Designing an antibody Fv against a Clostridium nucleotidyltransferase domain protein

An aspartate on an exposed strand, ringed by positive antibody side chains, marks the modelled site on this nucleotidyltransferase domain-containing protein from Clostridium. Every structure and outcome here reflects a computer prediction of the interface, not a laboratory measurement.

Target sequence: MFESFENVYLFGSIINEKRTPNDIDLLLIYKDFSSRLLIDLDKISTIFDQLYGFSFDLTVLSEHEEEESSFIIRLNSNYLKLK

Starting design: VH: EVQLVESGGGLVKPGGSLRLSCAASGFNVGSKAMHWVRQAPGKGLEWVSSIVGPGSRTYYADSVKGRFTISRDNSGNSLFLQMNSLRVEDTAVYYCARGIIFSSFVPPLDYFKNWGQGTLVTVSS VL: QSVLTQTPSASGTPGQRVTISCSGSRSNIGSNNVYWFQQFPGAAPQLLIYRNSNRASGVPARFSGSKSDTSASLAISGLRSEDEAHYYCAAYDNSLSGYVFGGGTKVTVL

Structure prediction before any mutation:
Amino acid sequence: MFESFENVYLFGSIINEKRTPNDIDLLLIYKDFSSRLLIDLDKISTIFDQLYGFSFDLTVLSEHEEEESSFIIRLNSNYLKLK
Amino acid sequence: EVQLVESGGGLVKPGGSLRLSCAASGFNVGSKAMHWVRQAPGKGLEWVSSIVGPGSRTYYADSVKGRFTISRDNSGNSLFLQMNSLRVEDTAVYYCARGIIFSSFVPPLDYFKNWGQGTLVTVSS
Amino acid sequence: QSVLTQTPSASGTPGQRVTISCSGSRSNIGSNNVYWFQQFPGAAPQLLIYRNSNRASGVPARFSGSKSDTSASLAISGLRSEDEAHYYCAAYDNSLSGYVFGGGTKVTVL
């Protein structure tokens, strides 16, 4: 299910606080866009909702978009790398 | 806690213009897909426009295409809807809404997770 | 004229089960996930069900959603007076390249 993504990170309030958060954030980094990416994204969303019982907010960036925005650096290591 | 507060509604004549604002707190408007959805008095909901991704790609319902422009100011954490060439059928409460996906594309997975309280636009002679 | 068709009203007594239908086509419900929103009088809509059957945070278990072919259903089991509201279904429509909503169903608790 992560085949379309180079890297996957869990971040947001669930990482920064030990209490039950309102939002759980998933960062998904891809190399090339494809229609398979949309299928994988739907599967990931469904599985993670089932595993954690919370709704997820999805940040989906290409490698170039992540580098340009410095998204991972701005998390200041407050993340859990899943892939 | 996510909050969205719309403003800028009012009475305007057909052919006129109006600019709606949506002030966001509890999240960065530049880090989520953002939407406008409207509801005519006594009627159902109608999607109007979306702005997505770091590239700020925009999307519009056919009924407003060419007349409405969605934009955002990330430093001011605000979403906007510029409405030109207004018609009587544009009369509605306009809601801003936050999606769950931040990407340079609009996948069919995005949905309206958080809503503001709405601002009324009345287009009448 | 909503793209998705809902019956305009449904009613029940406290404790009963109420079912709301939402009918679409292959370009919307048949291909894409269904969402449900609850709207109390004078208030903004609130997300109730996402991706066909998942309850939003804080939504009681008596609300359930399902989808089959080009139709979707919202069921409220154990109806309570606070469930009196308008309910809207929604889906992305591939042919319109946008989101479409049902016309809404007013649920009345007798």

Numbering runs sequentially along each chain rather than following an antibody scheme. The aspartate is target D57, which forms salt bridges with heavy K32, R98 and K113. Heavy CDR-H3 lies along the same strand, while the light chain meets the helix bearing target D42, S45 and D49. Each mutant is made from and compared with the current lead, initially the starting design.

1. What happens when heavy S103I is paired with light R51D? The mutant scores far below the current lead. Heavy S103 in CDR-H3 rests against target V60, and light R51 in CDR-L2 contacts target S45 and D49. The mutant cannot be placed reliably, so the reasons are inferred: isoleucine may crowd the strand, and aspartate may be repelled by the acidic helix.

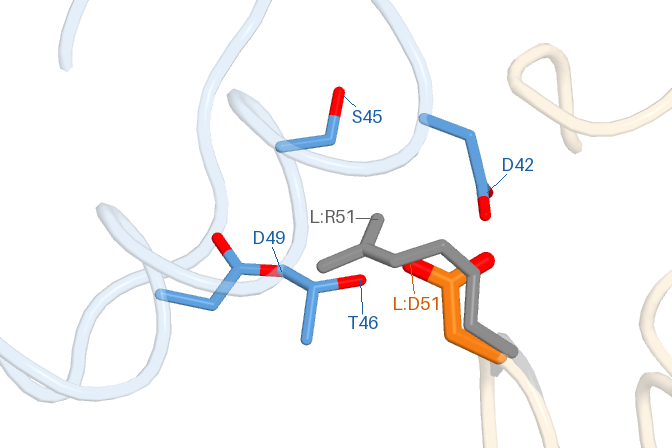
Light R51D is overlaid on the earlier pose near target D42, S45 and D49, with the old side chain gray, the new one orange and target residues blue. Throughout, dashed lines are the polar contacts of just the one model drawn; some don't hold up in repeat predictions, and the text doesn't count them.

2. How do heavy F102M and F105M, both in CDR-H3, affect the design? Predicted binding is reduced. Heavy F102 pairs its backbone with target L58 and V60 and lies against T59 and L61, while heavy F105 nestles among target Y30, F33, L38 and V60. No dependable pose emerges with the methionines, which are hydrophobic but may lack the rings' flat, rigid fit.

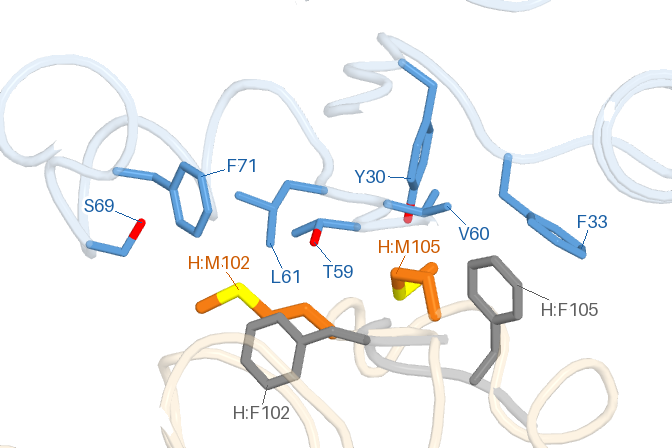
Heavy F102M and F105M appear with target Y30, F33, T59, V60 and L61.

3. Where does a mutant with heavy F102T and P107N rank? Far lower than the current lead. Threonine offers much less surface than the ring that covers target T59 and L61. Heavy P107 only grazes target L38, though proline may also shape the loop. The new contacts are uncertain, and neither swap can be blamed alone.

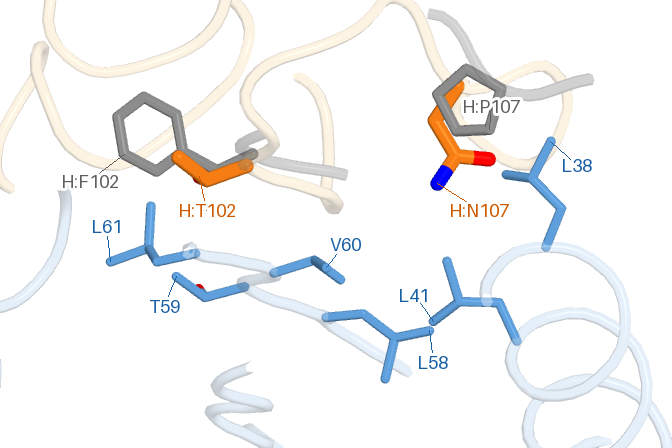
Heavy F102T and P107N are shown with target L38, L58, T59 and L61.

4. What follows from placing leucines in CDR-H3 through heavy I100L and F102L? The modelled interaction gets weaker. Heavy L100 touches target D57 and L58, and heavy L102 still meets target T59 and L61, but both positions lose their backbone hydrogen bonds to the strand. Salt bridges to target D23 and D25 also go, although one appears at D42. Side chains seem to influence how the backbones align even when packing survives.

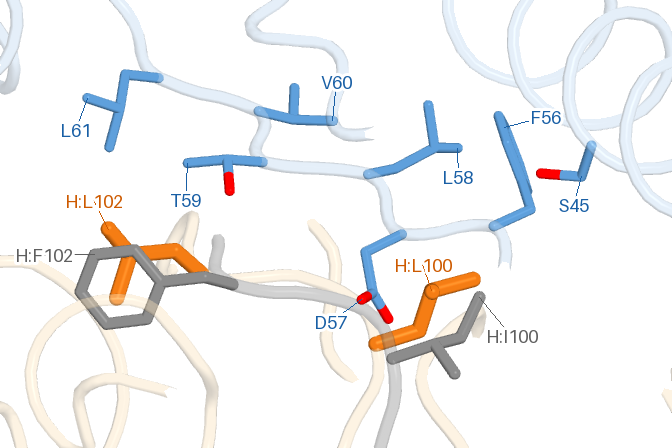
Heavy I100L and F102L are drawn beside target D57, L58, T59, V60 and L61.

5. What if heavy F102L comes with light Y50F instead? This pair is predicted to diminish binding. Light Y50, a framework residue, hydrogen-bonds to target D49 through a hydroxyl that phenylalanine lacks. The mutant's placement is unreliable, but a second loss involving heavy F102L suggests that leucine is a poor substitute for the ring.

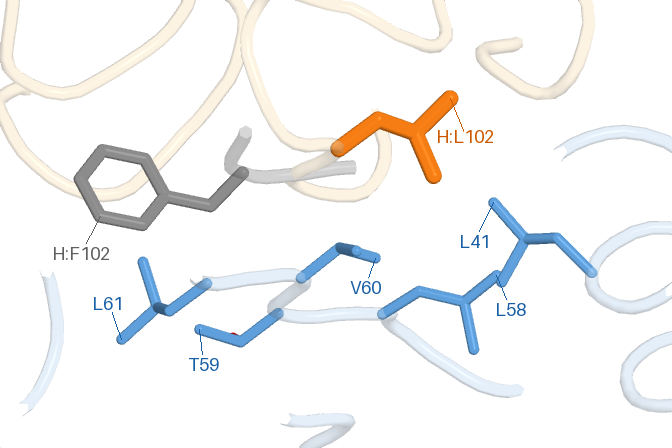
Heavy F102L is overlaid on the earlier pose near target L58, T59, V60 and L61.

6. How does the design respond to heavy S31E and R98K? It scores above the current lead, and both swaps are carried forward. Heavy S31 in CDR-H1 has no consistent partner, whereas glutamate reaches target F71 and forms a salt bridge with R74. Heavy K98 keeps arginine's bridge to target D57 but drops the one to D23. Light N54 also gains a hydrogen bond to target Q50. The new charge pair plausibly helps, although the swaps are not tested separately.

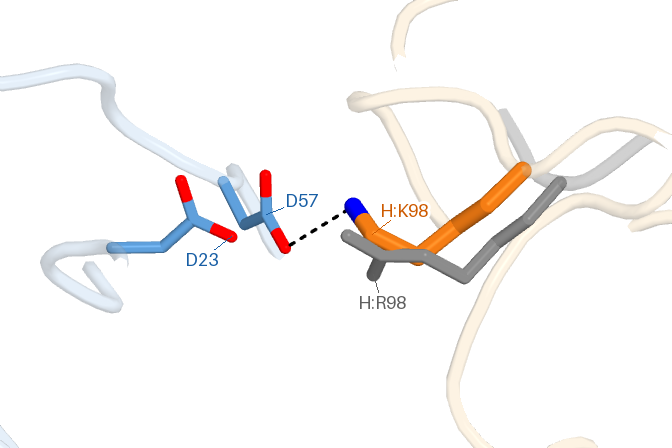
Heavy R98K is shown with target D23 and D57.

7. What do the neighbouring swaps heavy S103I and S104P do? They greatly reduce predicted binding. In the current lead, heavy S103 brushes target V60 and heavy S104 hydrogen-bonds to target E65. Proline cannot donate that bond and restricts the backbone, while isoleucine adds bulk. Either might explain why the mutant finds no convincing position.

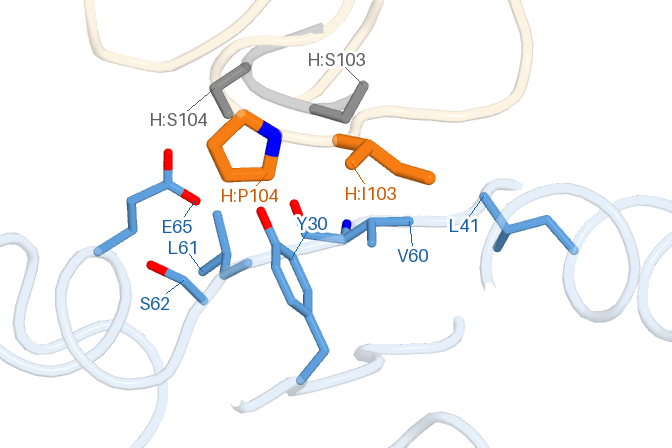
Heavy S103I and S104P are overlaid on the earlier pose near target V60, L61 and E65.

8. What is the effect of heavy K98R together with F105E? The mutant ranks lower. Heavy R98 bridges to target D57 just as lysine does. Heavy F105, however, sits among target Y30, F33, L37, L38, L41 and V60, and glutamate leaves this patch to hydrogen-bond with target S62, close to the like charge of E65. The pose shifts, and heavy I100 loses its backbone bond to target L58. Vacating the hydrophobic patch is the likelier cause.

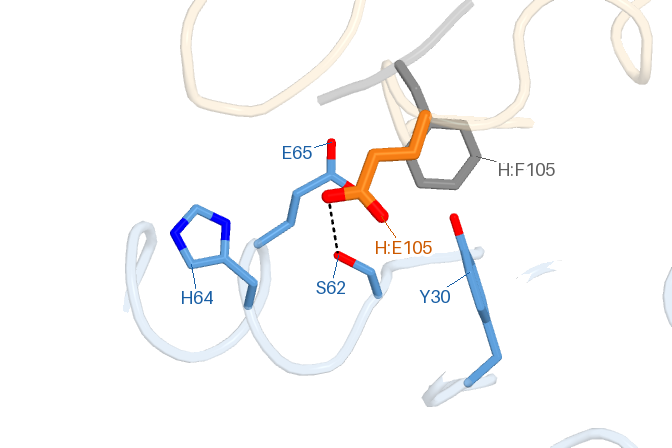
Heavy F105E appears near target Y30, S62, H64 and E65, with the earlier binder overlaid on the new pose.

9. How does heavy F102E fare alongside light Y50F? The modelled interaction becomes much weaker. A charge replaces the ring lying on target T59, and the hydroxyl that bonds to target D49 disappears. There is no trustworthy pose to inspect, but the drop exceeds that of mutant 5. Although the leads differ, this hints that glutamate suits the strand even less than leucine.

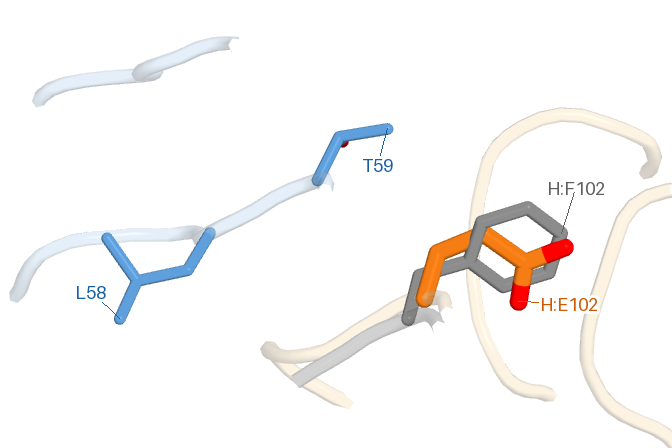
Heavy F102E is drawn with target L58 and T59.

10. What comes of introducing asparagines through heavy I100N and light R51N? Predicted binding is improved, and this mutant becomes the current lead. Heavy N100 retains the backbone bond to target L58 and adds a hydrogen bond to the backbone of F56. Light N51 gives up arginine's salt bridge to target D42 but hydrogen-bonds to S45 and T46, while light N54 gains a bond to the target T46 backbone. Short amides appear to suit these polar groups, though their separate contributions are unknown.

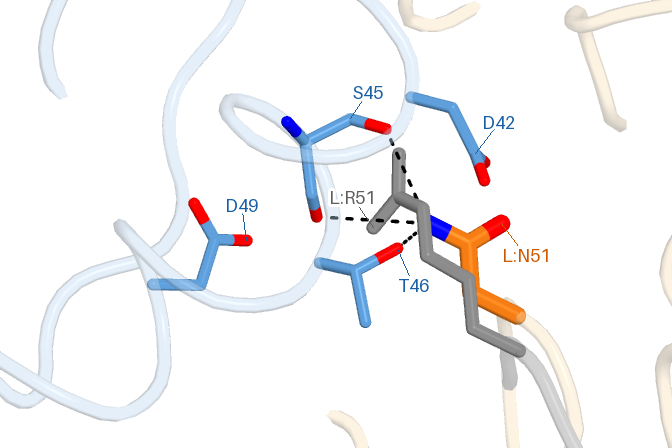
Light R51N is shown with target D42, S45, T46 and D49.

11. Where do the aromatic swaps heavy I101Y and S103F leave the design? It scores far below the current lead. Heavy I101 fits against target L41 and L58, and heavy S103 just reaches target V60. The mutant has no well-defined placement, perhaps because large rings cannot fit where the loop runs so close to the target.

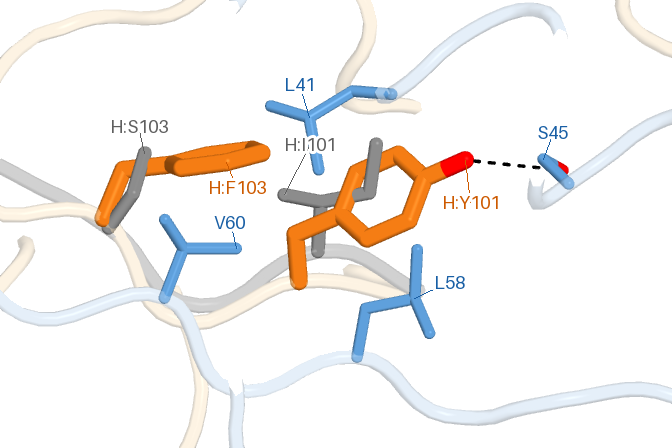
Heavy I101Y and S103F appear with target L41, S45, L58 and V60.

12. What results from heavy P107G with light N51R? These swaps are predicted to diminish binding sharply. Neither proline nor glycine at heavy 107 holds a lasting contact. Light R51 touches target S45 and bridges to D49, but asparagine's hydrogen bonds vanish, as do those from light N54 to target T46 and Q50. Losing that network probably costs more than the bridge returns, and glycine's share is unclear.

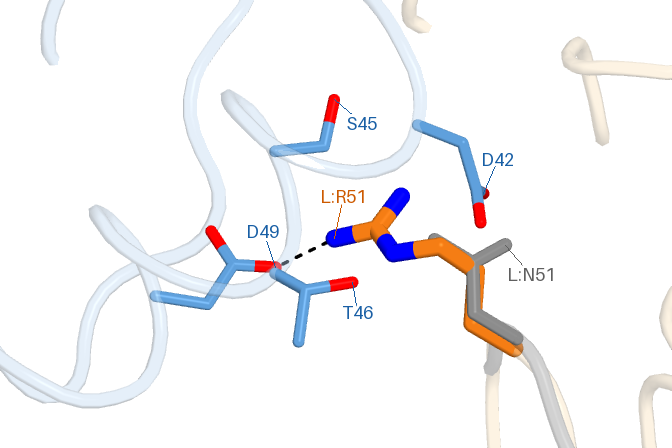
Light N51R is drawn beside target D42, S45, T46 and D49.

13. And if light N51R is combined with heavy Y111F? The mutant ranks lower than the current lead. Heavy 111 in CDR-H3 makes no stable target contact with either ring. Light R51 merely leans on target S45, without asparagine's hydrogen bonds, and heavy-chain salt bridges to target R74 and D23 are lost too. Together with mutant 12, this points toward a preference for asparagine at light 51.

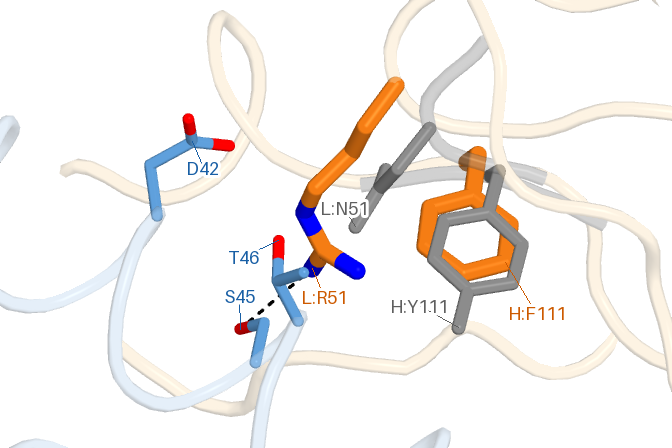
Light N51R and heavy Y111F are shown with target D42, S45 and T46.

14. How do heavy K98S and I101T change the picture? Predicted binding is greatly reduced. Serine cannot replace the salt bridge from heavy K98 to target D57, and threonine is smaller and more polar than the isoleucine against target L41 and L58. With the new pose unresolved, the loss may reflect charge, hydrophobic packing or both.

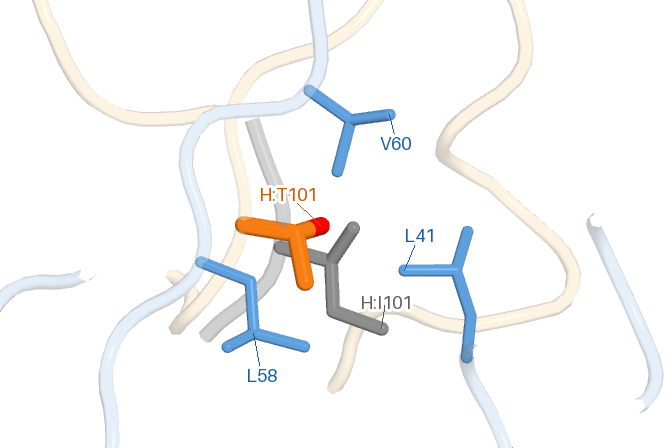
Heavy I101T appears with target L41, L58 and V60.

15. What happens with heavy V106A and Y111F? The modelled interaction gets stronger, so both swaps join the current lead. Heavy A106 lightly touches target L41, where valine has no regular contact, and heavy 111 still has no steady partner. Heavy K113 gains a hydrogen bond to the target F56 backbone. These small changes do not clearly explain the gain, which may involve how CDR-H3 settles.

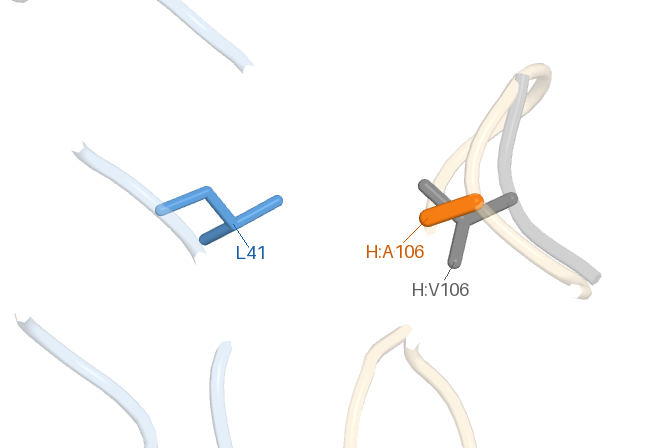
Heavy V106A is shown beside target L41.

16. How does heavy P107G with light Y50R compare? Predicted binding is essentially unchanged, and the current lead stays. Light R50 replaces tyrosine's hydrogen bond to target D49 with a salt bridge, while heavy 107 lacks a persistent contact before and after. This may be an even exchange of polar interactions, though opposing effects of the swaps could also cancel.

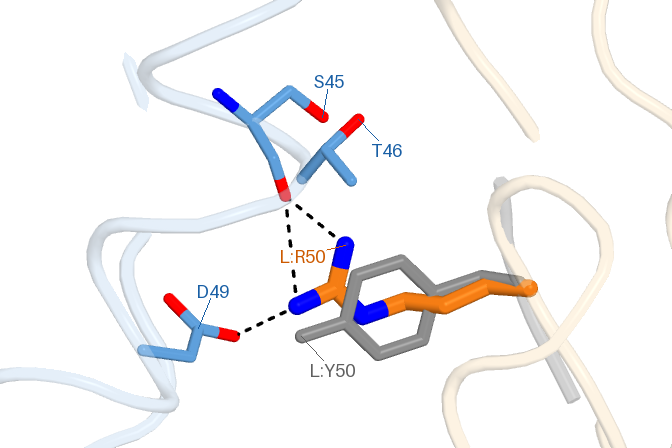
Light Y50R is drawn with target S45, T46 and D49.

The best design overall is mutant 15, which ranks far higher than the start and has a confidently predicted interface. It carries heavy S31E, R98K, I100N, V106A and Y111F, plus light R51N.

Final design: VH: EVQLVESGGGLVKPGGSLRLSCAASGFNVGEKAMHWVRQAPGKGLEWVSSIVGPGSRTYYADSVKGRFTISRDNSGNSLFLQMNSLRVEDTAVYYCAKGNIFSSFAPPLDFFKNWGQGTLVTVSS VL: QSVLTQTPSASGTPGQRVTISCSGSRSNIGSNNVYWFQQFPGAAPQLLIYNNSNRASGVPARFSGSKSDTSASLAISGLRSEDEAHYYCAAYDNSLSGYVFGGGTKVTVL

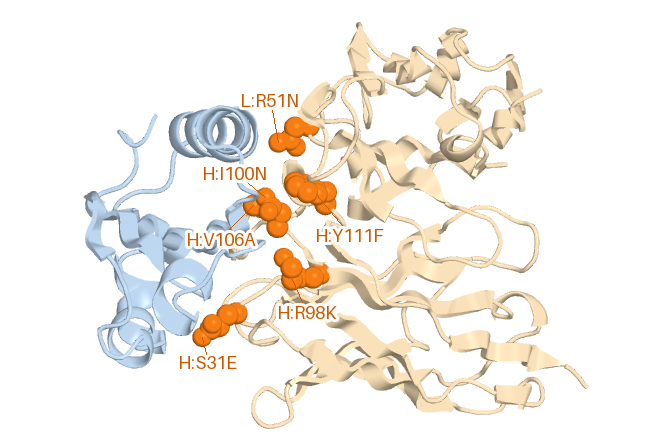
The whole final complex shows the target in pale blue, the binder in pale orange and the side chains that differ from the start as orange spheres.

The predictions favor a binder that pairs its backbone with target L58 and V60 through heavy N100 and F102. Around this pairing they favor hydrophobic side chains of particular shapes: isoleucine at heavy 101 against target L41 and L58, phenylalanine at heavy 102 over target T59, and phenylalanine at heavy 105 in the patch around target Y30 and F33. Small serines suit heavy 103 and 104, the latter bonding to target E65. Heavy A106 and F111 are favored together despite little direct contact.

Polar partners complete the modelled interface. Lysines at heavy 32, 98 and 113 surround target D57 and its acidic neighbours, and heavy E31 meets target R74. Along the helix, the predictions favor asparagines at light 51 and 54 for target S45, T46 and Q50, and a hydrogen-bond donor at light 50 for target D49.

Because every mutant carries paired swaps, preferences at single positions remain inferences. Within that limit, the predictions argue against replacing the rings at heavy 102 and 105, adding bulk at heavy 101 or 103, placing proline at heavy 104, removing the positive charge at heavy 98, or putting aspartate or arginine in place of light N51.